User: How does a nanobody grip a site where acidic side chains, a polar loop and a hydrophobic patch lie side by side? The target is an Smr domain-containing protein from the Terrabacteria group.

Target sequence: MIEYNWVITLKEFDIKTTMPTVAEAIHDLENIIKLTKNSNKVIKIIHGYGSHGVGGSIKVKVREILKQKMQRKEIKAYIPGEATHQMMGFDEIISHYKQLIETDEDFRKGNDGITYIIYRG

Starting nanobody: ELQLVESGGGLVQAGGSLTVSCAASGFTLALSHTGWSRQAPGKERELVAAILIAGATRYADTVKGRFTISRDNAKNTLYLQMNSLKPEDTAMYYCAKLRRRDGEDRDYWGQGTQVTVSG

Co-folded model of the target and the binder:
């Protein structure tokens, strides 16, 4: 049996399916981070993007919270799903962490309903 | 691999109570939106209760005030306490890991446990 010191398969966590309020979704996000940061290098959050402007509030708030956490060094980085297709000022971050996310089904698909959280690596 | 094993179903009289439980393996309940669905013969599957990662709960109007969803994170077990049962609550009850992506139902289900309410 071969043992690896880091997560090979990217884990994903869904915070949108039960149609939560923004506050409920953010509480879920905080619990996910608390429970996953010490055992994973990277995770994927499925937060949705809204249709006709509905539901996009979760995406916006998630990205805002992750930006703040990165600035406070609580996470190493975050990568919007759409940035992996369009290179929206995340080129250096994506290049640096590519091996953690490149096998994910959403990588380079322009999916703005997901965000990667990089804890280390 | 993901497994959801429901138990605790049975026959109960109208007005009675019953708790069903679901042992989960292959994932952490506290990191997923999870819940209970039911399907009566000839009817569509109906989500009756859900619990979010941080513990917020949701109930279908038909069960609100009578059913309570809860979980034991240490045992990785989901529960549904059903009170004031009615004959129309008769159904196969399924534990589910809930996932709606791209408008599609991508839920993972257990095999179910039968609840039958007589009277």
């Amino acid at each position: 049996m071969i043992e690896y010191n880091w997560v090979i398969t990217l884990k994903e966590f869904d915070i949108k399916t039960t149609m939560p309020t923004v506050a409920e979704a953010i509480h879920d996000l905080e619990n996910i981070i608390k429970l996953t940061k010490n055992s994973n290098k990277v995770i994927k959050i499925i937060h949705g993007y809204g249709s006709h402007g509905v539901g996009g509030s979760i995406k916006v708030k998630v990205r805002e919270i992750l930006k703040q956490k990165m600035q406070r060094k609580e996470i190493k980085a975050y990568i919007p799903g759409e940035a992996t297709h369009q290179m929206m000022g995340f080129d250096e971050i994506i290049s640096h962490y590519k091996q953690l996310i490149e096998t994910d089904e959403d990588f380079r698909k322009g999916n703005d309903g997901i965000t990667y959280i990089i804890y280390r690596g | 691999e993901l497994q959801l094993v429901e138990s605790g179903g049975g026959l109960v009289q109208a007005g009675g109570s019953l708790t069903v439980s679901c042992a989960a393996s292959g994932f952490t309940l506290a990191l997923s939106h999870t819940g209970w669905s039911r399907q009566a013969p000839g009817k569509e599957r109906e989500l009756v209760a859900a619990i979010l990662i941080a513990g917020a709960t949701r109930y279908a109007d038909t069960v609100k005030g009578r059913f309570t969803i809860s979980r034991d994170n240490a045992k990785n077990t989901l529960y549904l306490q059903m009170n004031s049962l009615k004959p129309e609550d008769t159904a196969m009850y399924y534990c589910a890991k809930l996932r709606r992506r791209d408008g599609e139902d991508r839920d993972y289900w257990g095999q179910g446990t039968q609840v039958t309410v007589s009277g």

Expert: It has to cover the greasy surface while finding partners for the polar groups it takes out of water. The structures and binding effects here are computed predictions, not experimental findings. Numbering is sequential along each chain and follows no antibody scheme. Each round makes one mutation in the template, the best binder so far.

User: Binder R101, in CDR3, forms salt bridges with target E105 and D106 but lies near the like-charged K44. Weaker or stronger: the binder with R to N at position 101?

Expert: Much weaker, by prediction, and no reliable bound structure emerges. Asparagine is short and neutral, so losing the salt bridges probably outweighs any relief from repulsion.

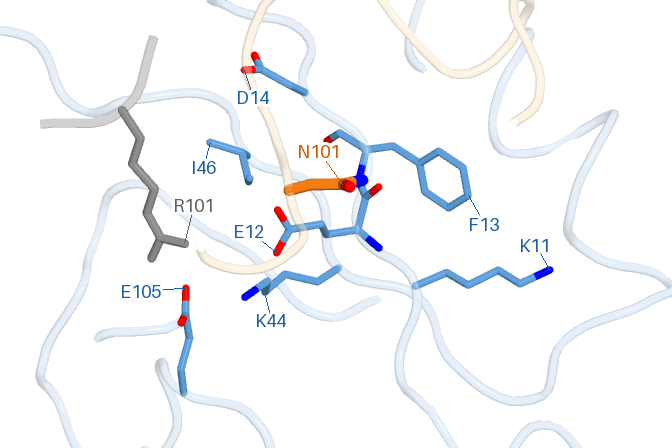
R to N at position 101, laid onto the template's pose, with the old side chain gray, the new one orange and target residues, including K44 and E105, blue. Throughout, dashed lines are the polar contacts of just the one model drawn; the discussion ignores those that don't recur across predictions.

User: In CDR2, binder R58 makes a salt bridge with target E24. Does R to N at position 58 reduce affinity for the target?

Expert: Yes, predicted affinity falls sharply. The binder's placement becomes uncertain, which suggests that this charge pair helps anchor CDR2 to the target helix.

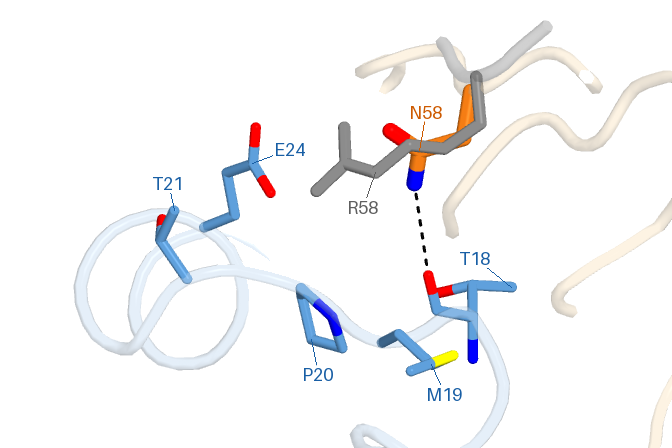
R to N at position 58, near target T21 and E24.

User: Binder A56, also in CDR2, rests against target E24. I'm worried A to G at position 56 might wreck binding. Should I be?

Expert: Yes, binding is predicted to worsen greatly, with no dependable pose. Glycine removes the contacting methyl group and frees the backbone, and either could unsettle the loop.

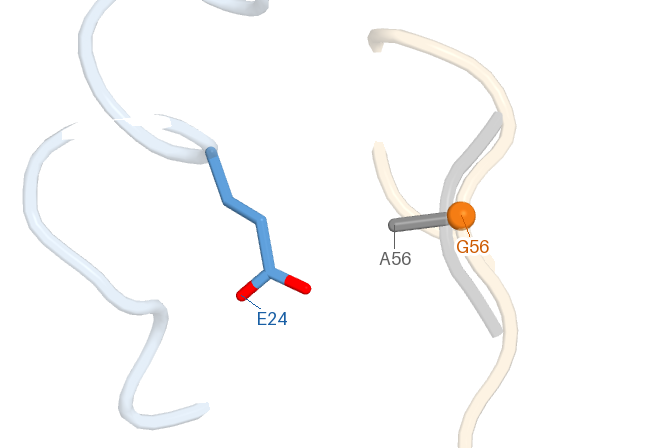
A to G at position 56, laid onto the template's pose beside target E24.

User: Binder L52, in CDR2, leans on target T18. For binding, is L to S at position 52 an upgrade or a downgrade?

Expert: A large predicted downgrade. The complex is too uncertain to read contacts from, but serine may simply be too short to reach the target loop.

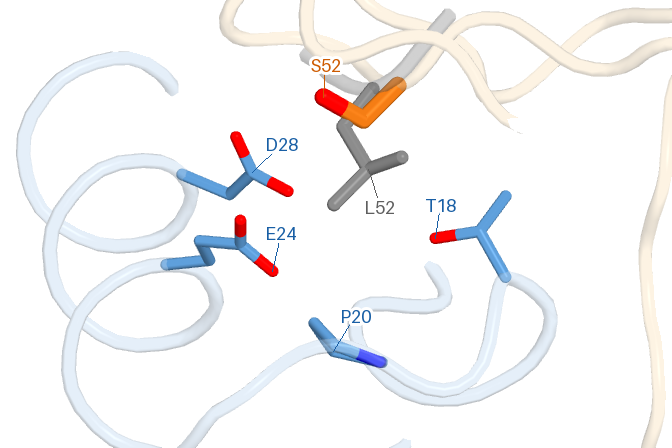
L to S at position 52, with target T18, P20, E24 and D28.

User: Binder L98, in CDR3, only grazes target T17 and T18. Does L to T at position 98 compromise binding relative to the template?

Expert: Yes, it is expected to compromise it badly, leaving no convincing pose. Such light contacts don't explain the loss; perhaps leucine supports the shape of CDR3.

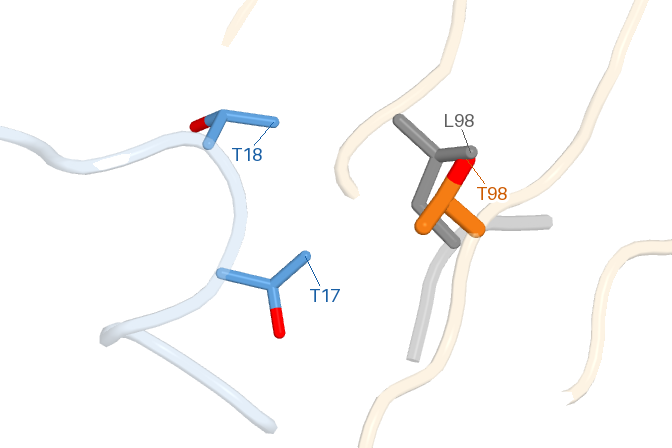
L to T at position 98, near target T17 and T18.

User: Binder L31, in CDR1, nestles among target F13, I32, L35 and T36. Weaker or stronger: the binder with L to S at position 31?

Expert: Far weaker in the prediction, with no settled placement. A small polar side chain would probably leave this largely hydrophobic patch uncovered. The starting design is still the template.

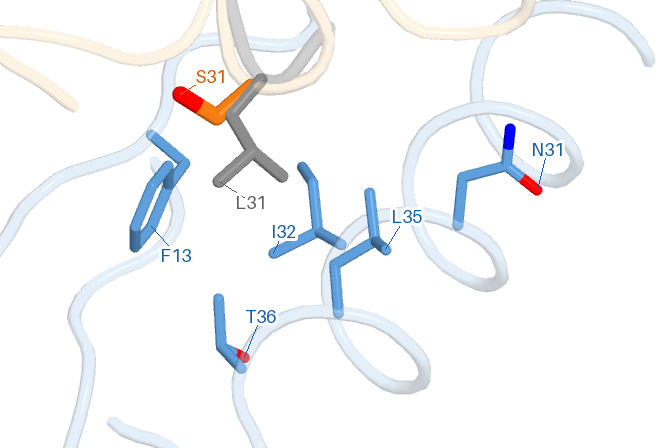
L to S at position 31, laid onto the template's pose among target F13, I32, L35 and T36.

User: Back to binder L52 and its contact with target T18. Does L to R at position 52 reduce affinity?

Expert: No, it raises predicted affinity, and this variant becomes the template. R52 hydrogen-bonds to target T18 and the backbone of I15 and T17, lies against P20, E24 and D28, and forms a salt bridge with D28. Its length and charged tip probably let it tie the target's loop and helix together as neither leucine nor serine can. Nearby, binder H33 trades its contacts with target I15 and T18 for packing against T17 and a hydrogen bond to the D14 backbone, while binder A54 gains packing against target D28.

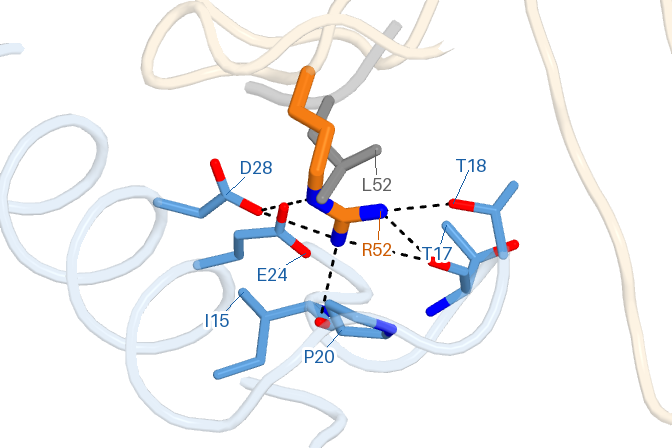
L to R at position 52, with target I15, T17, T18, P20, E24 and D28.

User: Binder L31 still sits against target F13, I32, L35 and T36. I'm worried L to Y at position 31 might wreck binding. Should I be?

Expert: Yes, modelled binding is much worse, and the pose is unreliable. Since serine also fares badly, the patch seems to suit a medium-sized nonpolar side chain, with tyrosine too bulky or wrongly shaped.

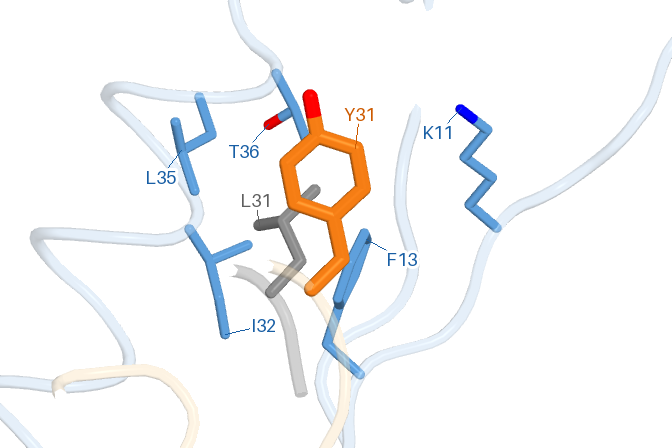
L to Y at position 31, among target F13, I32, L35 and T36.

User: Binder I53, in CDR2, touches target D28 and I32, and its backbone hydrogen-bonds to D28. Is I to N at position 53 an upgrade or a downgrade?

Expert: A steep downgrade in predicted binding, without a trustworthy pose. Asparagine could in principle keep the backbone bond, so lost hydrophobic contact with target I32 is the likelier cause.

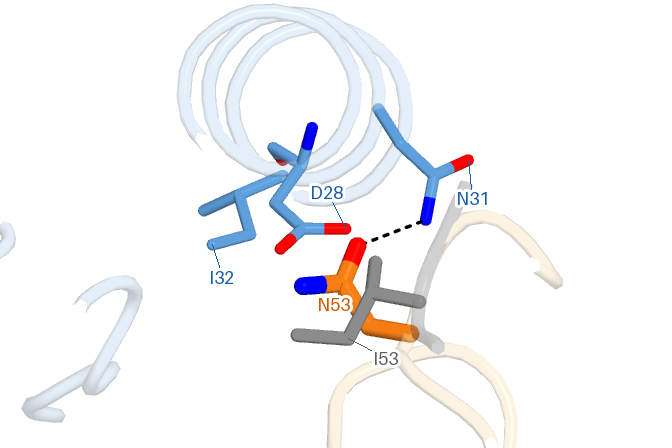
I to N at position 53, near target D28, N31 and I32.

User: In this template, binder R101 forms a salt bridge with target E12. Does R to Y at position 101 compromise binding?

Expert: Yes, it is predicted to weaken it, so arginine stays. Y101 hydrogen-bonds to target E105, but a neutral hydroxyl is probably an incomplete substitute for a positive charge among these acidic residues.

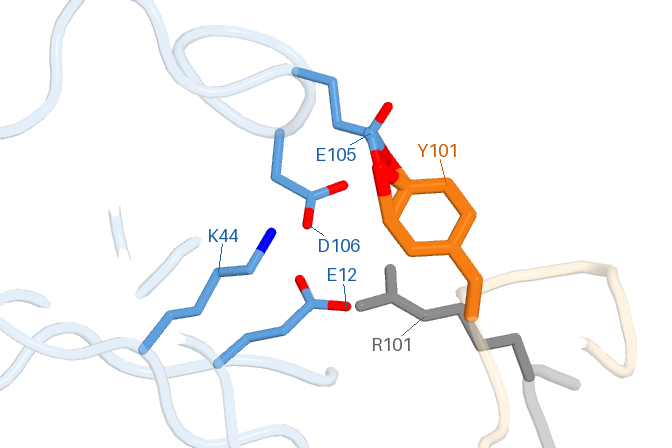
R to Y at position 101, with the old binder laid onto the new pose near target E12, K44, E105 and D106.

User: Binder A54, in CDR2, fits against target H27 and D28, with a backbone hydrogen bond to D28. Weaker or stronger: the binder with A to T at position 54?

Expert: Much weaker, as computed, and its position on the target is unresolved. With the backbone so close to the helix, there may be no room for threonine's branched side chain.

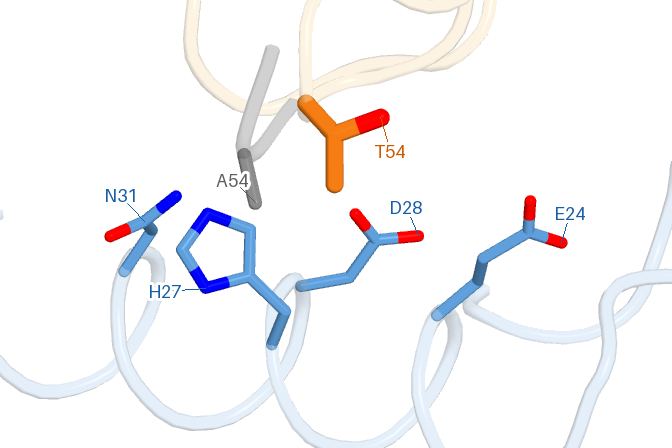
A to T at position 54, beside target H27 and D28.

User: Binder R100, in CDR3, now only brushes target D14, T17 and T18. Does R to T at position 100 reduce affinity?

Expert: No, predicted affinity stays about the same. T100 makes similarly faint contact with target D14 and T17, so this side chain seems to contribute little. The template keeps R100.

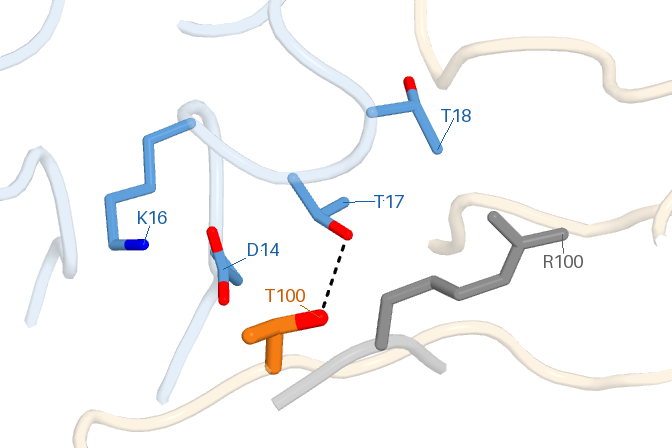
R to T at position 100, near target D14, T17 and T18.

User: Binder H33, in CDR1, touches target T17 and hydrogen-bonds to the D14 backbone. I'm worried H to Y at position 33 might wreck binding. Should I be?

Expert: No, it is predicted to enhance binding, and Y33 joins R52 in the template. The larger ring lies against target D14, I15, T17 and D28, and the residue hydrogen-bonds to D28. Filling the space between loop and helix apparently outweighs the losses: the bond to the D14 backbone, binder L31's contact with target I32, and binder R101's salt bridge with target E12.

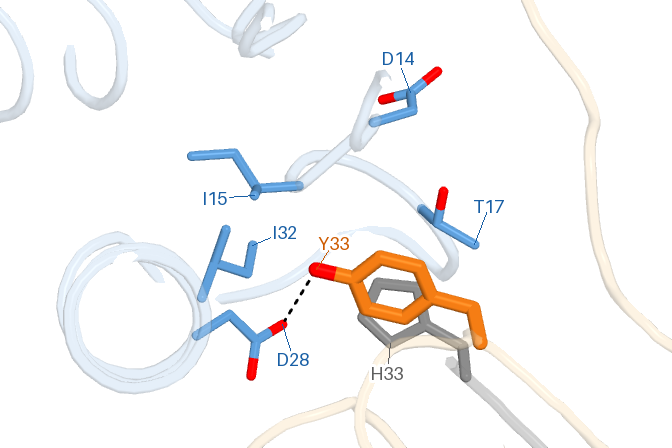
H to Y at position 33, with target D14, I15, T17 and D28.

User: With binder Y33 spanning target D14, I15, T17 and D28, is Y to Q at position 33 an upgrade or a downgrade?

Expert: A major predicted downgrade. Q33 touches target T17 and hydrogen-bonds to T18 and the backbone of D14 and T17, and binder R101 regains its bridge to target E12. Those polar gains apparently cannot replace the ring's broad packing and the bond to target D28.

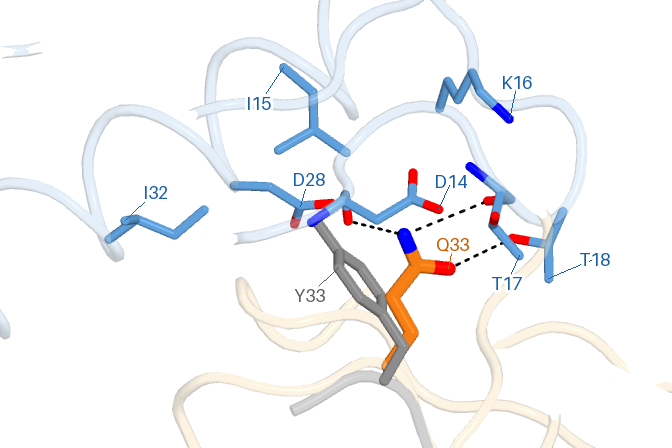
Y to Q at position 33, with target D14, T17, T18 and D28.

User: Does Y to K at position 33, replacing that same ring and its hydrogen bond to target D28, compromise binding relative to the template?

Expert: Yes, severely in the prediction, and no clear pose remains. Lysine might seem suited to the nearby aspartates, but a flexible charged chain probably cannot fill the space as a flat ring does.

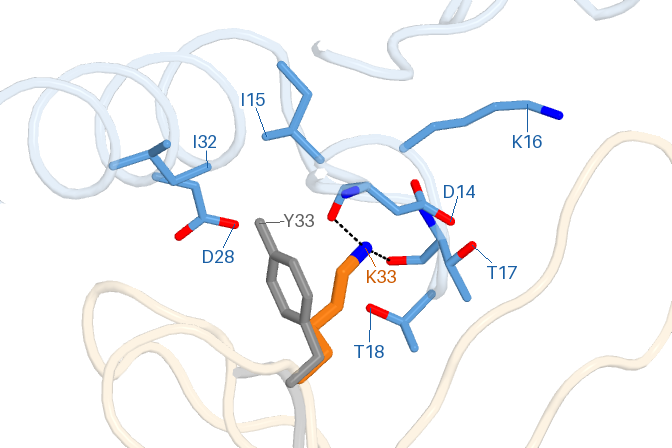
Y to K at position 33, near target D14, I15, T17 and D28.

User: Binder I53 still presses against target D28 and I32. Weaker or stronger: the binder with I to K at position 53?

Expert: Far weaker, as modelled, with no credible placement. As with asparagine, the likely cost is putting a polar group against target I32, even with an acid close by.

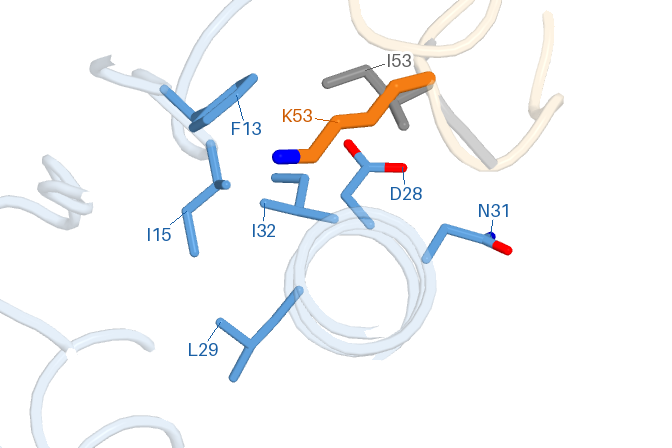
I to K at position 53, laid onto the template's pose near target F13, I15, D28 and I32.

User: I'm worried Y to G at position 33 might wreck binding, given the tyrosine's contacts with target D14, I15, T17 and D28. Should I be?

Expert: Yes, binding is expected to deteriorate greatly. G33 has no consistent contact with the target, and binder A56 loses touch with target E24. The backbone of binder R100 gains a hydrogen bond to target D14, which seemingly cannot offset the gap left by the ring.

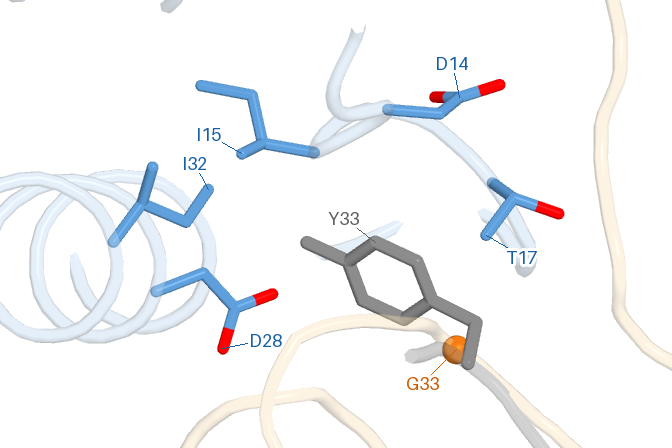
Y to G at position 33, with target D14, I15, T17 and D28.

User: Binder R52 hydrogen-bonds to target I15, T17 and T18, rests on P20 and pairs with D28. For binding, is R to L at position 52 something to worry about?

Expert: Yes, predicted binding is far worse and the pose becomes uncertain, so R52 stays. Leucine's side chain can make neither the hydrogen bonds nor the salt bridge. The starting design does dock with leucine here, which hints that binder Y33 depends on R52 for its benefit.

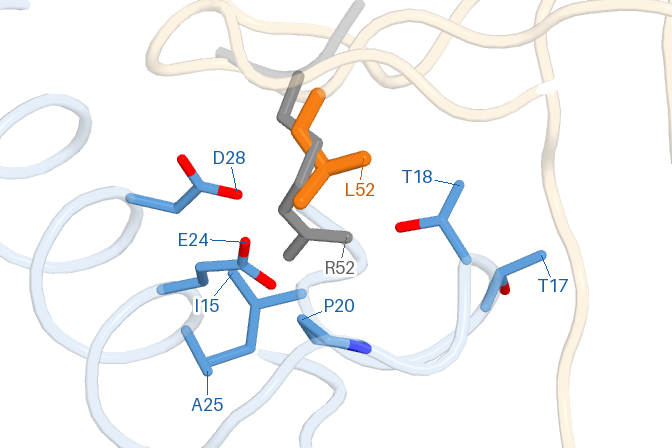
R to L at position 52, with target I15, T17, T18, P20 and D28.

User: Which design comes out best overall?

Expert: The one carrying L to R at position 52 and H to Y at position 33. Its predicted binding is far better than that of the starting design, and its interface is modelled with confidence.

Final nanobody: ELQLVESGGGLVQAGGSLTVSCAASGFTLALSYTGWSRQAPGKERELVAAIRIAGATRYADTVKGRFTISRDNAKNTLYLQMNSLKPEDTAMYYCAKLRRRDGEDRDYWGQGTQVTVSG

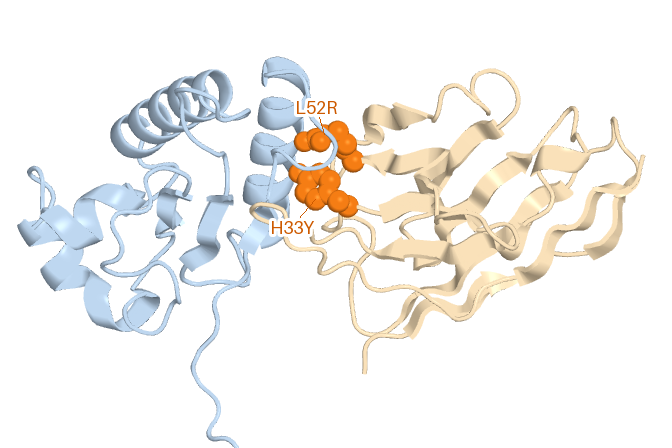
The whole final complex, with the target pale blue, the binder pale orange and its changed side chains, Y33 and R52, as orange spheres.

User: What does this target want from a binder?

Expert: The predictions favor a core that links target D28 to the stretch from D14 to P20. Arginine at binder position 52 supplies reach, charge and hydrogen bonds, and tyrosine at 33 adds a broad ring with a polar tip. Beside them, the predictions favor aliphatic side chains: binder L31 on target F13, L35 and T36, and binder I53 on target I32. Alanine suits binder positions 54 and 56, close against the helix. Positive charge suits the flanks, where binder R58 pairs with target E24 and binder R101 with target E105 and D106.

Binder position 100 tolerates threonine, whereas L98 seems worth keeping despite its faint contact. The predictions argue against neutralizing the flanking arginines, shortening R52, removing the ring at 33, putting polar residues at 31 or 53, enlarging A54 or trimming A56. They favor positive charge where it can reach a target acid without sacrificing close packing.